Reshaping a nanobody against a helix-turn-helix transcriptional regulator

The binder covers a patch of helix, strand and loop where lysines and arginines surround a tyrosine, a methionine and other nonpolar side chains. This surface belongs to a helix-turn-helix transcriptional regulator from Enterobacteriaceae, and the binder is a 113-residue nanobody. All structures here are computed models, and all binding outcomes are predicted from them rather than measured.

Target sequence: MRPVHFSRYQLETAMSDTLMPITDVCAATGYKKPTIYEWMRDGKFPRPVKIGRSVRWPSSEVDAWIKDKITSCPRSGQQ

Starting binder: EVQLVESGGGVVQPGGSLRLSCVASRIDVEDDAIAWYRQTPGNQRDWLATIDDDGSTTYADSVKGRFTVSRDNAKNTVYLQMNSLRPEDTALYYCRDLFLDYWGQGTLVTVSS

Modelled complex:
Amino acid sequence: MRPVHFSRYQLETAMSDTLMPITDVCAATGYKKPTIYEWMRDGKFPRPVKIGRSVRWPSSEVDAWIKDKITSCPRSGQQ
Amino acid sequence: EVQLVESGGGVVQPGGSLRLSCVASRIDVEDDAIAWYRQTPGNQRDWLATIDDDGSTTYADSVKGRFTVSRDNAKNTVYLQMNSLRPEDTALYYCRDLFLDYWGQGTLVTVSS
């Protein structure tokens, strides 16, 4: 099996973080603003970075949070 | 750098009212989530209320119906209206920029006869 060949553009995209507005954060997590903000104040959700007047969440941090919840929370029907 | 400055604290009798102000610089409060906290000696800071970027408000059960958070975007200021004050409300009151995790220096409220 030969190695996957990436163009310079694809390598840059695969290795770069993206900056999510709050609407994308809500869509990715499936939760609404009040819940996300409650978690942030309790230190249970990543905080955004400020870019000019805007705030954005690094996609890698949101993704890591999602993965942590998938692995650390009980699933329905388990004892 | 972002600065938050609380004011309006003082001494008030039980049953009285005070309005606290949180004036922000280098952020716009209308684009941020601003929360109020209070702290008594030897304890953690307790969350009281939040006004978020769309103007929605939330409150801790301990202050619902007595405290109201609001803002004035033209003055870049968030307010905490505190009514029906009790001696248990005596504390140092802080505002917090929730997104960027900046805190003000606090304003002291004393409820005493």
């Amino acid at each position: 099996m030969r190695p996957v060949h990436f163009s310079r553009y694809q390598l840059e995209t695969a290795m770069s973080d993206t900056l999510m507005p709050i609407t994308d954060v809500c869509a990715a997590t499936g939760y609404k603003k009040p819940t996300i903000y409650e978690w942030m104040r309790d230190g249970k959700f990543p905080r955004p970075v400020k870019i000019g007047r805007s705030v954005r969440w690094p996609s890698s941090e949101v993704d890591a949070w999602i993965k942590d919840k998938i692995t650390s929370c009980p699933r329905s029907g388990q004892q | 750098e972002v600065q938050l400055v609380e004011s309006g604290g003082g001494v008030v009798q039980p049953g009285g009212s005070l309005r606290l102000s949180c004036v922000a610089s280098r952020i716009d409060v209308e684009d941020d989530a601003i929360a109020w906290y209070r702290q008594t000696p030897g304890n953690q800071r307790d969350w009281l209320a939040t006004i978020d970027d769309d103007g929605s408000t939330t409150y801790a059960d301990s202050v619902k119906g007595r405290f109201t958070v609001s803002r004035d975007n033209a003055k870049n200021t968030v307010y905490l209206q505190m009514n029906s004050l009790r001696p248990e409300d005596t504390a140092l009151y802080y505002c917090r920029d929730l997104f960027l995790d900046y805190w003000g220096q606090g304003t002291l409220v004393t409820v005493s006869s």

Numbering runs sequentially along each chain, not by an antibody scheme. Each trial makes substitutions in the incumbent, the best binder so far, whose binding loops are CDR1, CDR2 and CDR3.

1. Problem: In CDR3, Leu98 touches target Tyr37, Met40 and Arg41, while Phe99 touches target Tyr37, Met40, Pro48 and Val55. Can I order L98I with F99L without worrying about losing binding? Solution: Yes, predicted binding improves, and this becomes the incumbent. Ile98 gives up Met40 but keeps a backbone hydrogen bond to target Arg47. Leu99 adds another and trades Val55 for target Trp57. The loop may sit better, though neither substitution can take the credit alone.

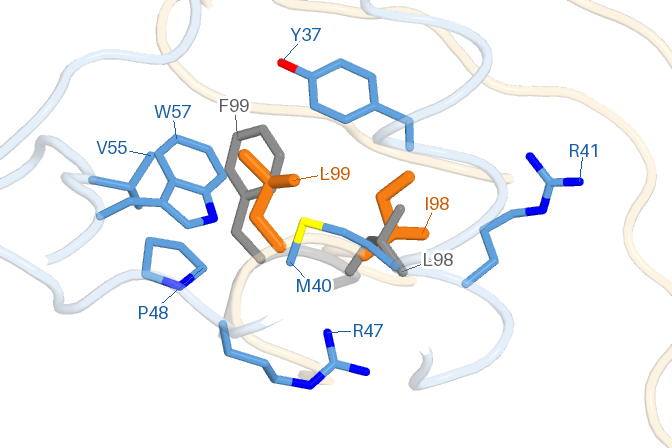
L98I and F99L, with old side chains gray, new ones orange, and target Tyr37, Met40, Arg47 and their neighbours blue. Here and below, any dashes link polar atoms that lie close in one sampled model; a bond that most other predictions lack is treated as absent in the text.

2. Problem: Leu100 in CDR3 rests against target Lys50 and Val55. With L100F, does the binder become less sticky? Solution: Yes, it is predicted to be less sticky. Phe100 lies on target Pro48, Val49 and Lys50, while binder Val2 and Ile27 lose contacts, suggesting that the ring displaces its neighbours.

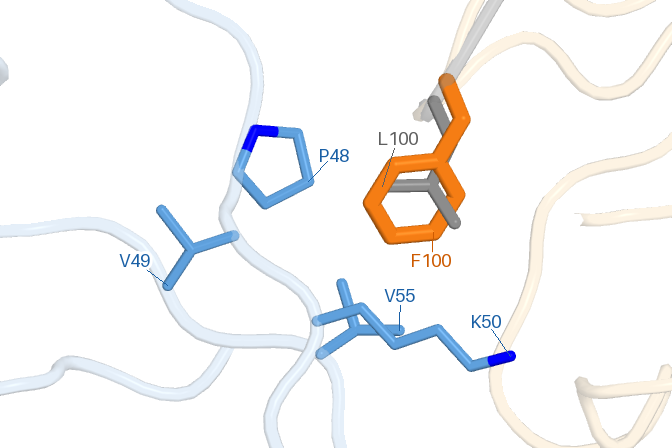
L100F beside target Pro48, Val49, Lys50 and Val55.

3. Problem: Asp28 in CDR1 forms a salt bridge with target Arg53. Would D28I make a stronger or a weaker candidate? Solution: Weaker, the model suggests. Ile28 still touches Arg53, but probably offers too little in exchange for the lost charge pair.

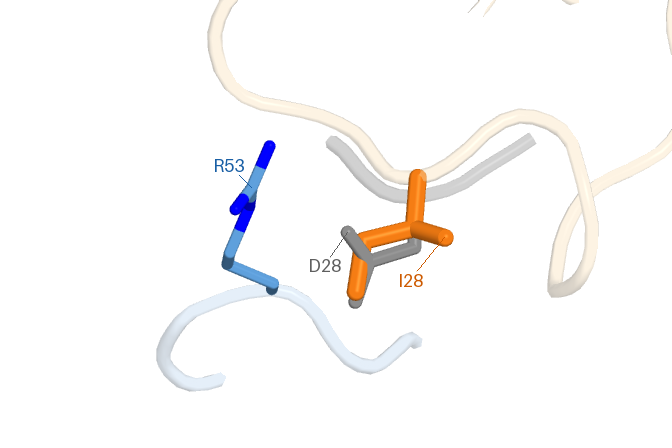
D28I beside target Arg53.

4. Problem: Binder Asp28 pairs with target Arg53, and Thr58 in CDR2 has no regular partner. Does D28I with T58R hold the target more firmly than the incumbent does? Solution: No, the predicted hold is far less firm. Ile28 only grazes Arg53, and Arg58 sits near target Arg41. Repulsion between these neighbouring arginines may explain why the loss exceeds that of D28I alone.

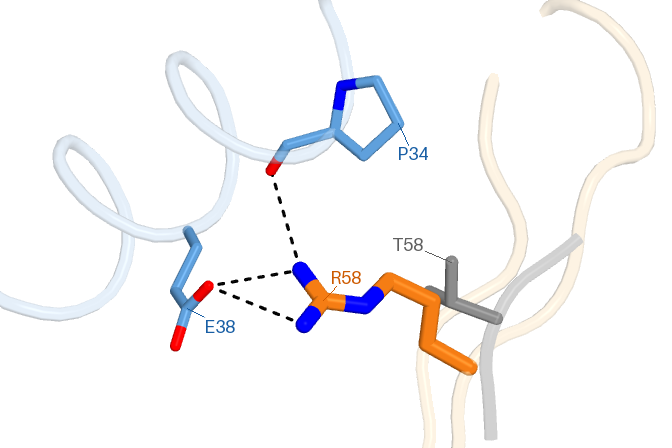
T58R with target Pro34 and Glu38.

5. Problem: Binder Asp28 bridges to target Arg53, and Arg96 in CDR3 hydrogen-bonds to the backbone of target Arg41. Can I order D28Y with R96Q without risking binding? Solution: No, predicted binding drops sharply. The model finds no reliable placement for the binder, so contacts cannot show which substitution is responsible.

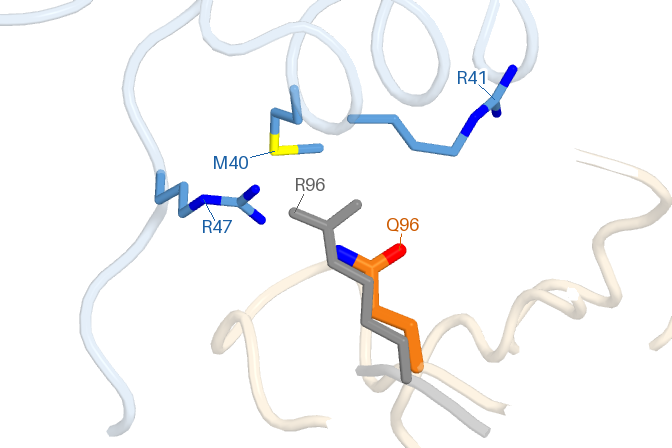
R96Q with target Met40, Arg41 and Arg47.

6. Problem: Binder Ile98 lies against target Tyr37 and Arg41, and binder Leu100 against target Lys50 and Val55. Do I98V and L100Y together make the binder less sticky? Solution: Yes, much less sticky in the prediction. No trustworthy complex emerges. Shrinking one nonpolar side chain while enlarging another might spoil the fit of CDR3.

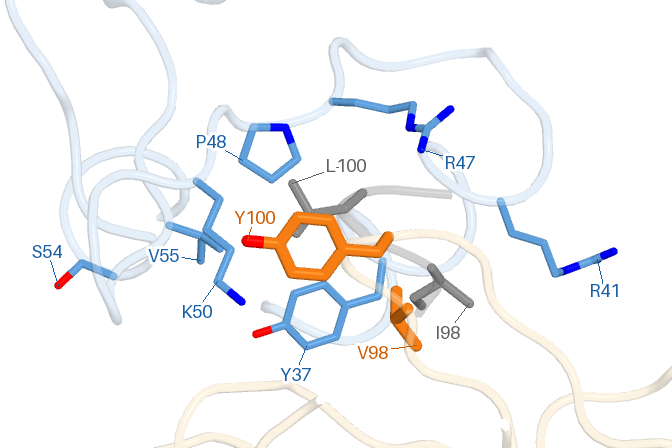
I98V and L100Y amid target residues including Tyr37, Arg41, Lys50 and Val55.

7. Problem: Thr50 in CDR2 brushes target Arg41, while binder Leu100 meets target Lys50 and Val55. Would T50I with L100F be a stronger or a weaker candidate? Solution: Weaker, as modelled. Ile50 hardly reaches target Tyr37. Phe100 spreads across more of the target, but binder Val2 and Ile27 again lose contacts, so the ring may be causing the same disturbance as before.

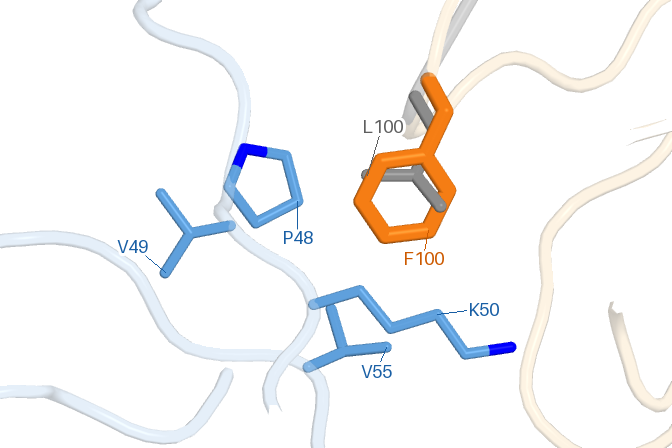
L100F against target Pro48, Val49, Lys50 and Val55.

8. Problem: Binder Arg96 bonds to the backbone of target Arg41 but lies near the like charge of target Arg47. Does R96E leave the target bound more firmly? Solution: No, far less firmly by prediction. Glu96 makes no lasting contact, and binder Ile98 and Leu99 lose some packing, although the binder's own Tyr37 gains a hydrogen bond to Arg41. Arginine's bond, which glutamate cannot donate, probably outweighs the repulsion.

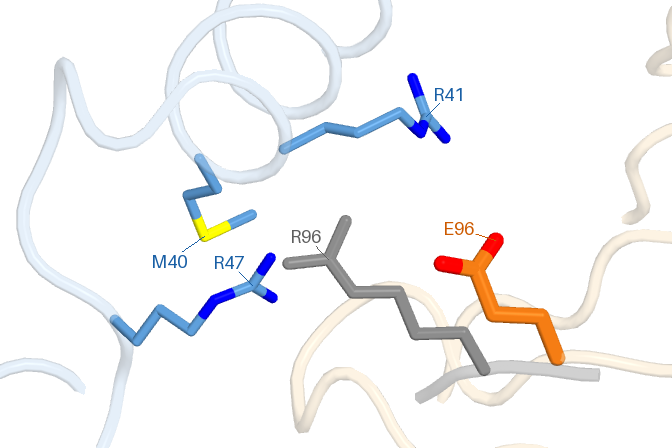
R96E with target Met40, Arg41 and Arg47.

9. Problem: Binder Leu99 nestles among target Tyr37, Met40, Pro48 and Trp57. Can I order L99Q without fear of losing binding? Solution: No, binding is expected to drop. Gln99 loses the Tyr37 contact and the backbone bond to target Arg47. A polar amide likely suits this greasy hollow poorly.

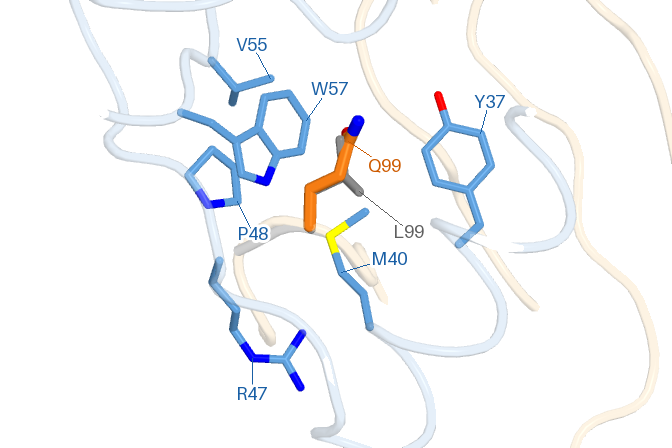
L99Q among target Tyr37, Met40, Arg47, Pro48, Val55 and Trp57.

10. Problem: Binder Arg96 reaches the backbone of target Arg41. With R96F, does the binder become less sticky? Solution: Yes, computed stickiness falls steeply. Phe96 finds no stable partner, and binder Trp47 and Ile98 both come away from Arg41. Bulk apparently cannot replace a hydrogen bond that helps position the binder.

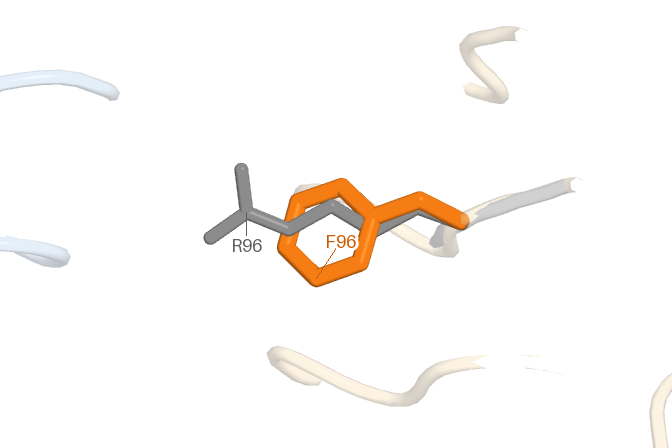
R96F, with the old binder laid onto the new pose and no target residue near enough to draw.

11. Problem: In CDR1, Asp28 pairs with target Arg53 and Ala33 touches target Tyr37. Would D28Y with A33V be a stronger or a weaker candidate? Solution: Stronger, the model indicates, and both are carried forward. Tyr28 lies against Arg53, which gains salt bridges from binder Glu30 and Asp31, while Val33 stays on Tyr37. The neighbouring acids may take over aspartate's job, and valine may fit more snugly, but the two effects are not separated.

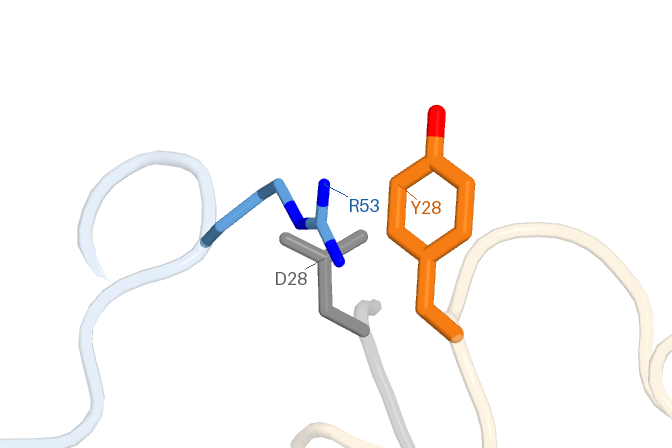
D28Y beside target Arg53.

12. Problem: Asp53 in CDR2 makes a salt bridge with target Lys33 and a hydrogen bond to target Tyr37. Does D53E hold the target more firmly than the incumbent does? Solution: Yes, the predicted hold is firmer, making this the incumbent. Glu53 keeps both interactions, and binder Asp52 now also pairs with Lys33. The longer side chain may give the acids room to gather around the lysine.

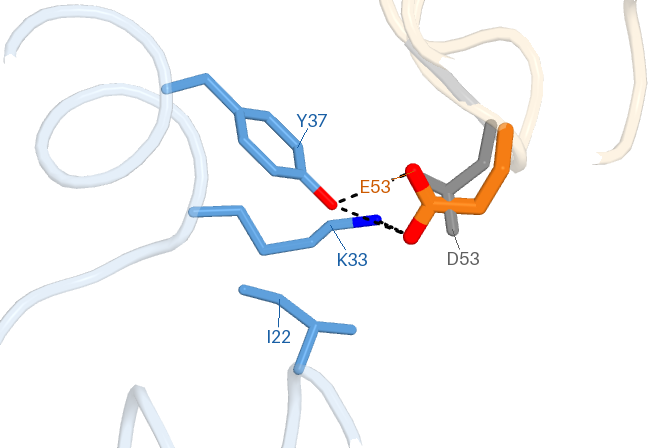
D53E with target Ile22, Lys33 and Tyr37.

13. Problem: In CDR1, Asp31 pairs with target Arg53 and Asp32 with target Lys50. Can I order D31S with D32K and keep binding? Solution: No, modelled binding declines. Ser31 only skims Arg53, Lys32 has no consistent contact, and binder Glu30 loses its bridge too. This basic edge of the target probably prefers an acidic loop.

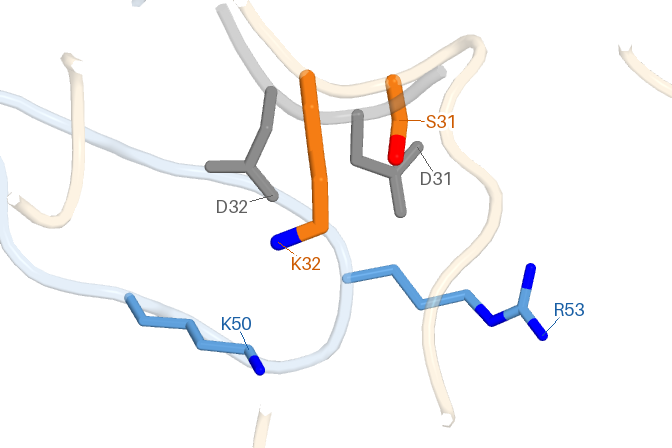
D31S and D32K with target Lys50 and Arg53.

14. Problem: Thr57 in CDR2 makes no sustained contact with the target. Does T57L make the binder less sticky? Solution: No, it is predicted to be about equally sticky, and the incumbent stays. Leu57 also leaves the target alone, which likely explains the indifference.

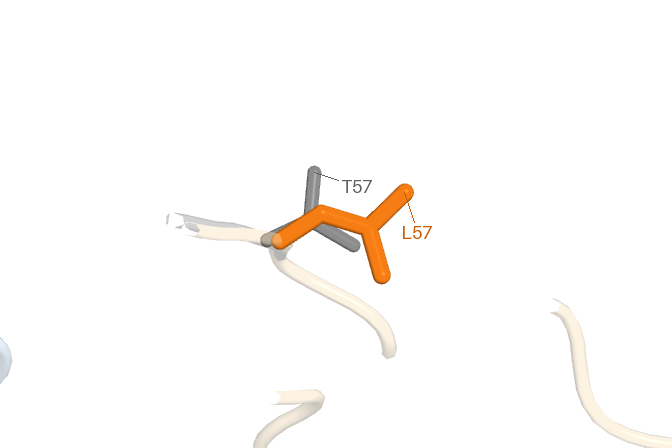
T57L, with no target residue close enough to show.

15. Problem: In CDR3, Leu99 fills the hollow around target Met40, and Asp101 pairs with target Arg47. Would L99D with D101P be a stronger or a weaker candidate? Solution: Far weaker, by computation. The binder has no dependable modelled position. Burying a charge, removing a salt bridge and constraining the backbone with proline could each contribute.

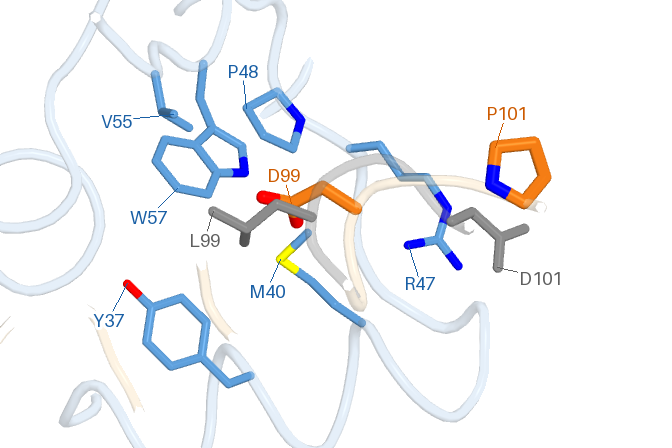
L99D and D101P laid onto the earlier design's pose, with target Tyr37, Met40, Arg47, Pro48, Val55 and Trp57.

16. Problem: Binder Val33 leans on target Tyr37. Does V33G leave the target bound more firmly? Solution: No, much less firmly in the model. Gly33 loses the contact. Having no side chain, it probably leaves a gap beside the ring and may loosen CDR1.

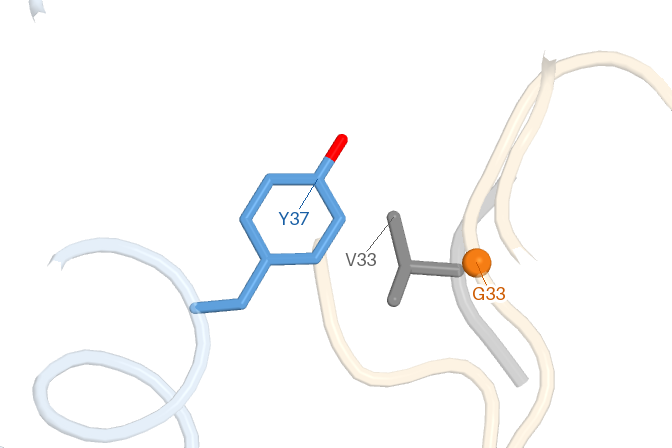
V33G beside target Tyr37.

17. Problem: Asp52 in CDR2 pairs with target Lys33 and touches target Tyr37. Can I order D52N without sacrificing binding? Solution: No, a large drop is predicted. Asn52 keeps Tyr37 but loses the salt bridge, and binder Asp32 parts from target Lys50. Because the shape hardly changes, charge is the likely cause.

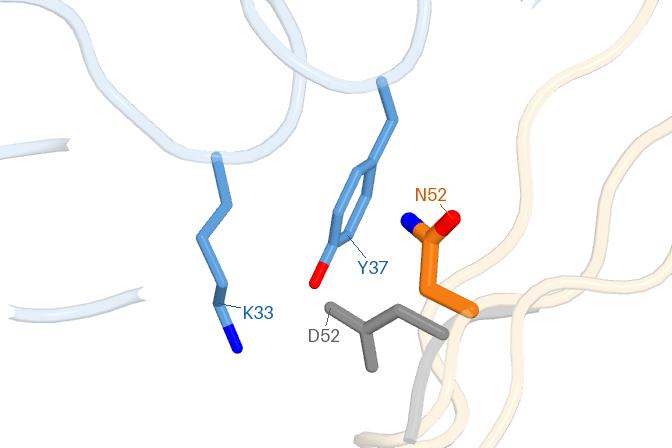
D52N with target Lys33 and Tyr37.

18. Problem: Binder Tyr28 rests on target Arg53, and binder Ile98 on target Tyr37 and Arg41. With Y28P and I98L, does the binder become less sticky? Solution: Yes, it is expected to be less sticky. Leu98 adds target Met40, but Pro28 scarcely meets Arg53, and binder Glu30 and Asp31 lose their bridges to it. Proline may distort CDR1, though its effect is not isolated.

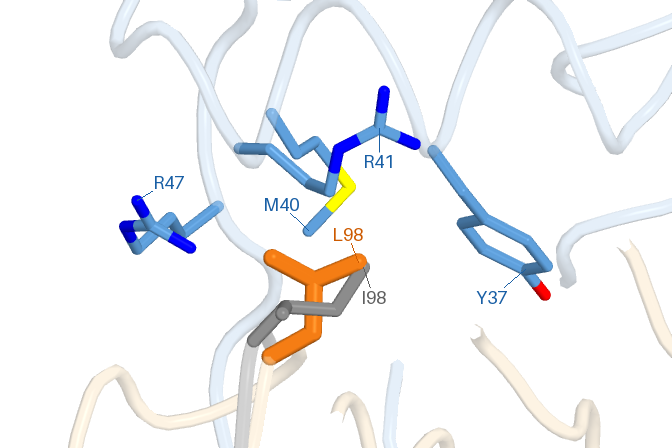
I98L with target Tyr37, Met40, Arg41 and Arg47.

19. Problem: Binder Glu53 engages target Lys33 and Tyr37, while binder Leu99 occupies the nonpolar hollow. Would E53D with L99F be a stronger or a weaker candidate? Solution: Neither; it is predicted to be about equivalent, so the incumbent stays. Both new residues keep the same partners, but binder Asp52 loses its bridge to Lys33. The hollow seems to accept phenylalanine, which may offset the shorter acid.

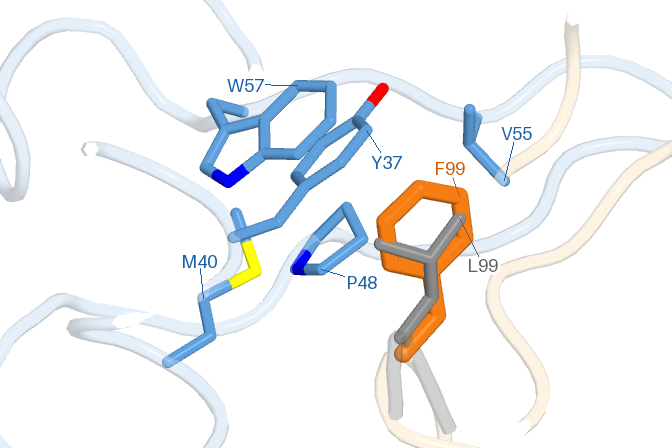
L99F among target Tyr37, Met40, Pro48, Val55 and Trp57.

The best design comes from trial 12 and carries D28Y, A33V, D53E, L98I and F99L. It is predicted to bind far better than the starting nanobody, and its interface is modelled with confidence.

Final binder: EVQLVESGGGVVQPGGSLRLSCVASRIYVEDDVIAWYRQTPGNQRDWLATIDEDGSTTYADSVKGRFTVSRDNAKNTVYLQMNSLRPEDTALYYCRDILLDYWGQGTLVTVSS

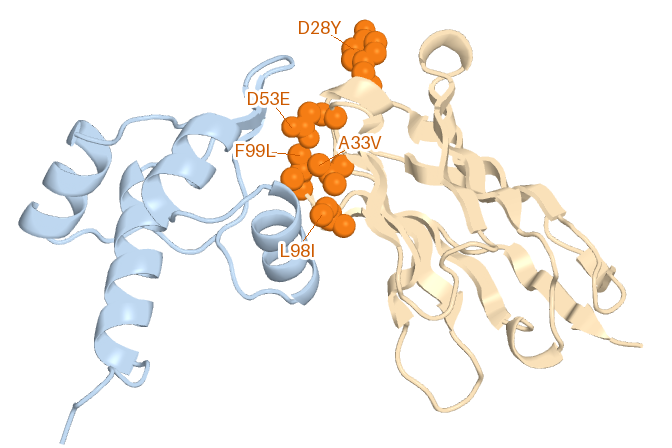
The final complex, with the target pale blue, the binder pale orange and the side chains changed from the start as orange spheres.

The predictions favor a nonpolar centre bordered by acids. At the centre, binder Val33 and Ile98 cover target Tyr37, and leucine or phenylalanine at binder position 99 fills the hollow around target Met40, Pro48, Val55 and Trp57. Leucine is preferred to phenylalanine at binder position 100, and binder Arg96 is worth keeping for its bond to the target backbone, despite the positive charge nearby.

Around the edge, binder Asp52, Glu53 and Asp54 surround target Lys33, while binder Tyr28, Glu30 and Asp31 meet target Arg53. Binder Asp32 and Asp101 pair with target Lys50 and Arg47, respectively. The predictions argue against replacing the binder's Arg96, neutralizing its Asp52, removing its Asp31 and Asp32 together, or giving it a polar residue at 99, glycine at 33, isoleucine at 28 or arginine at 58.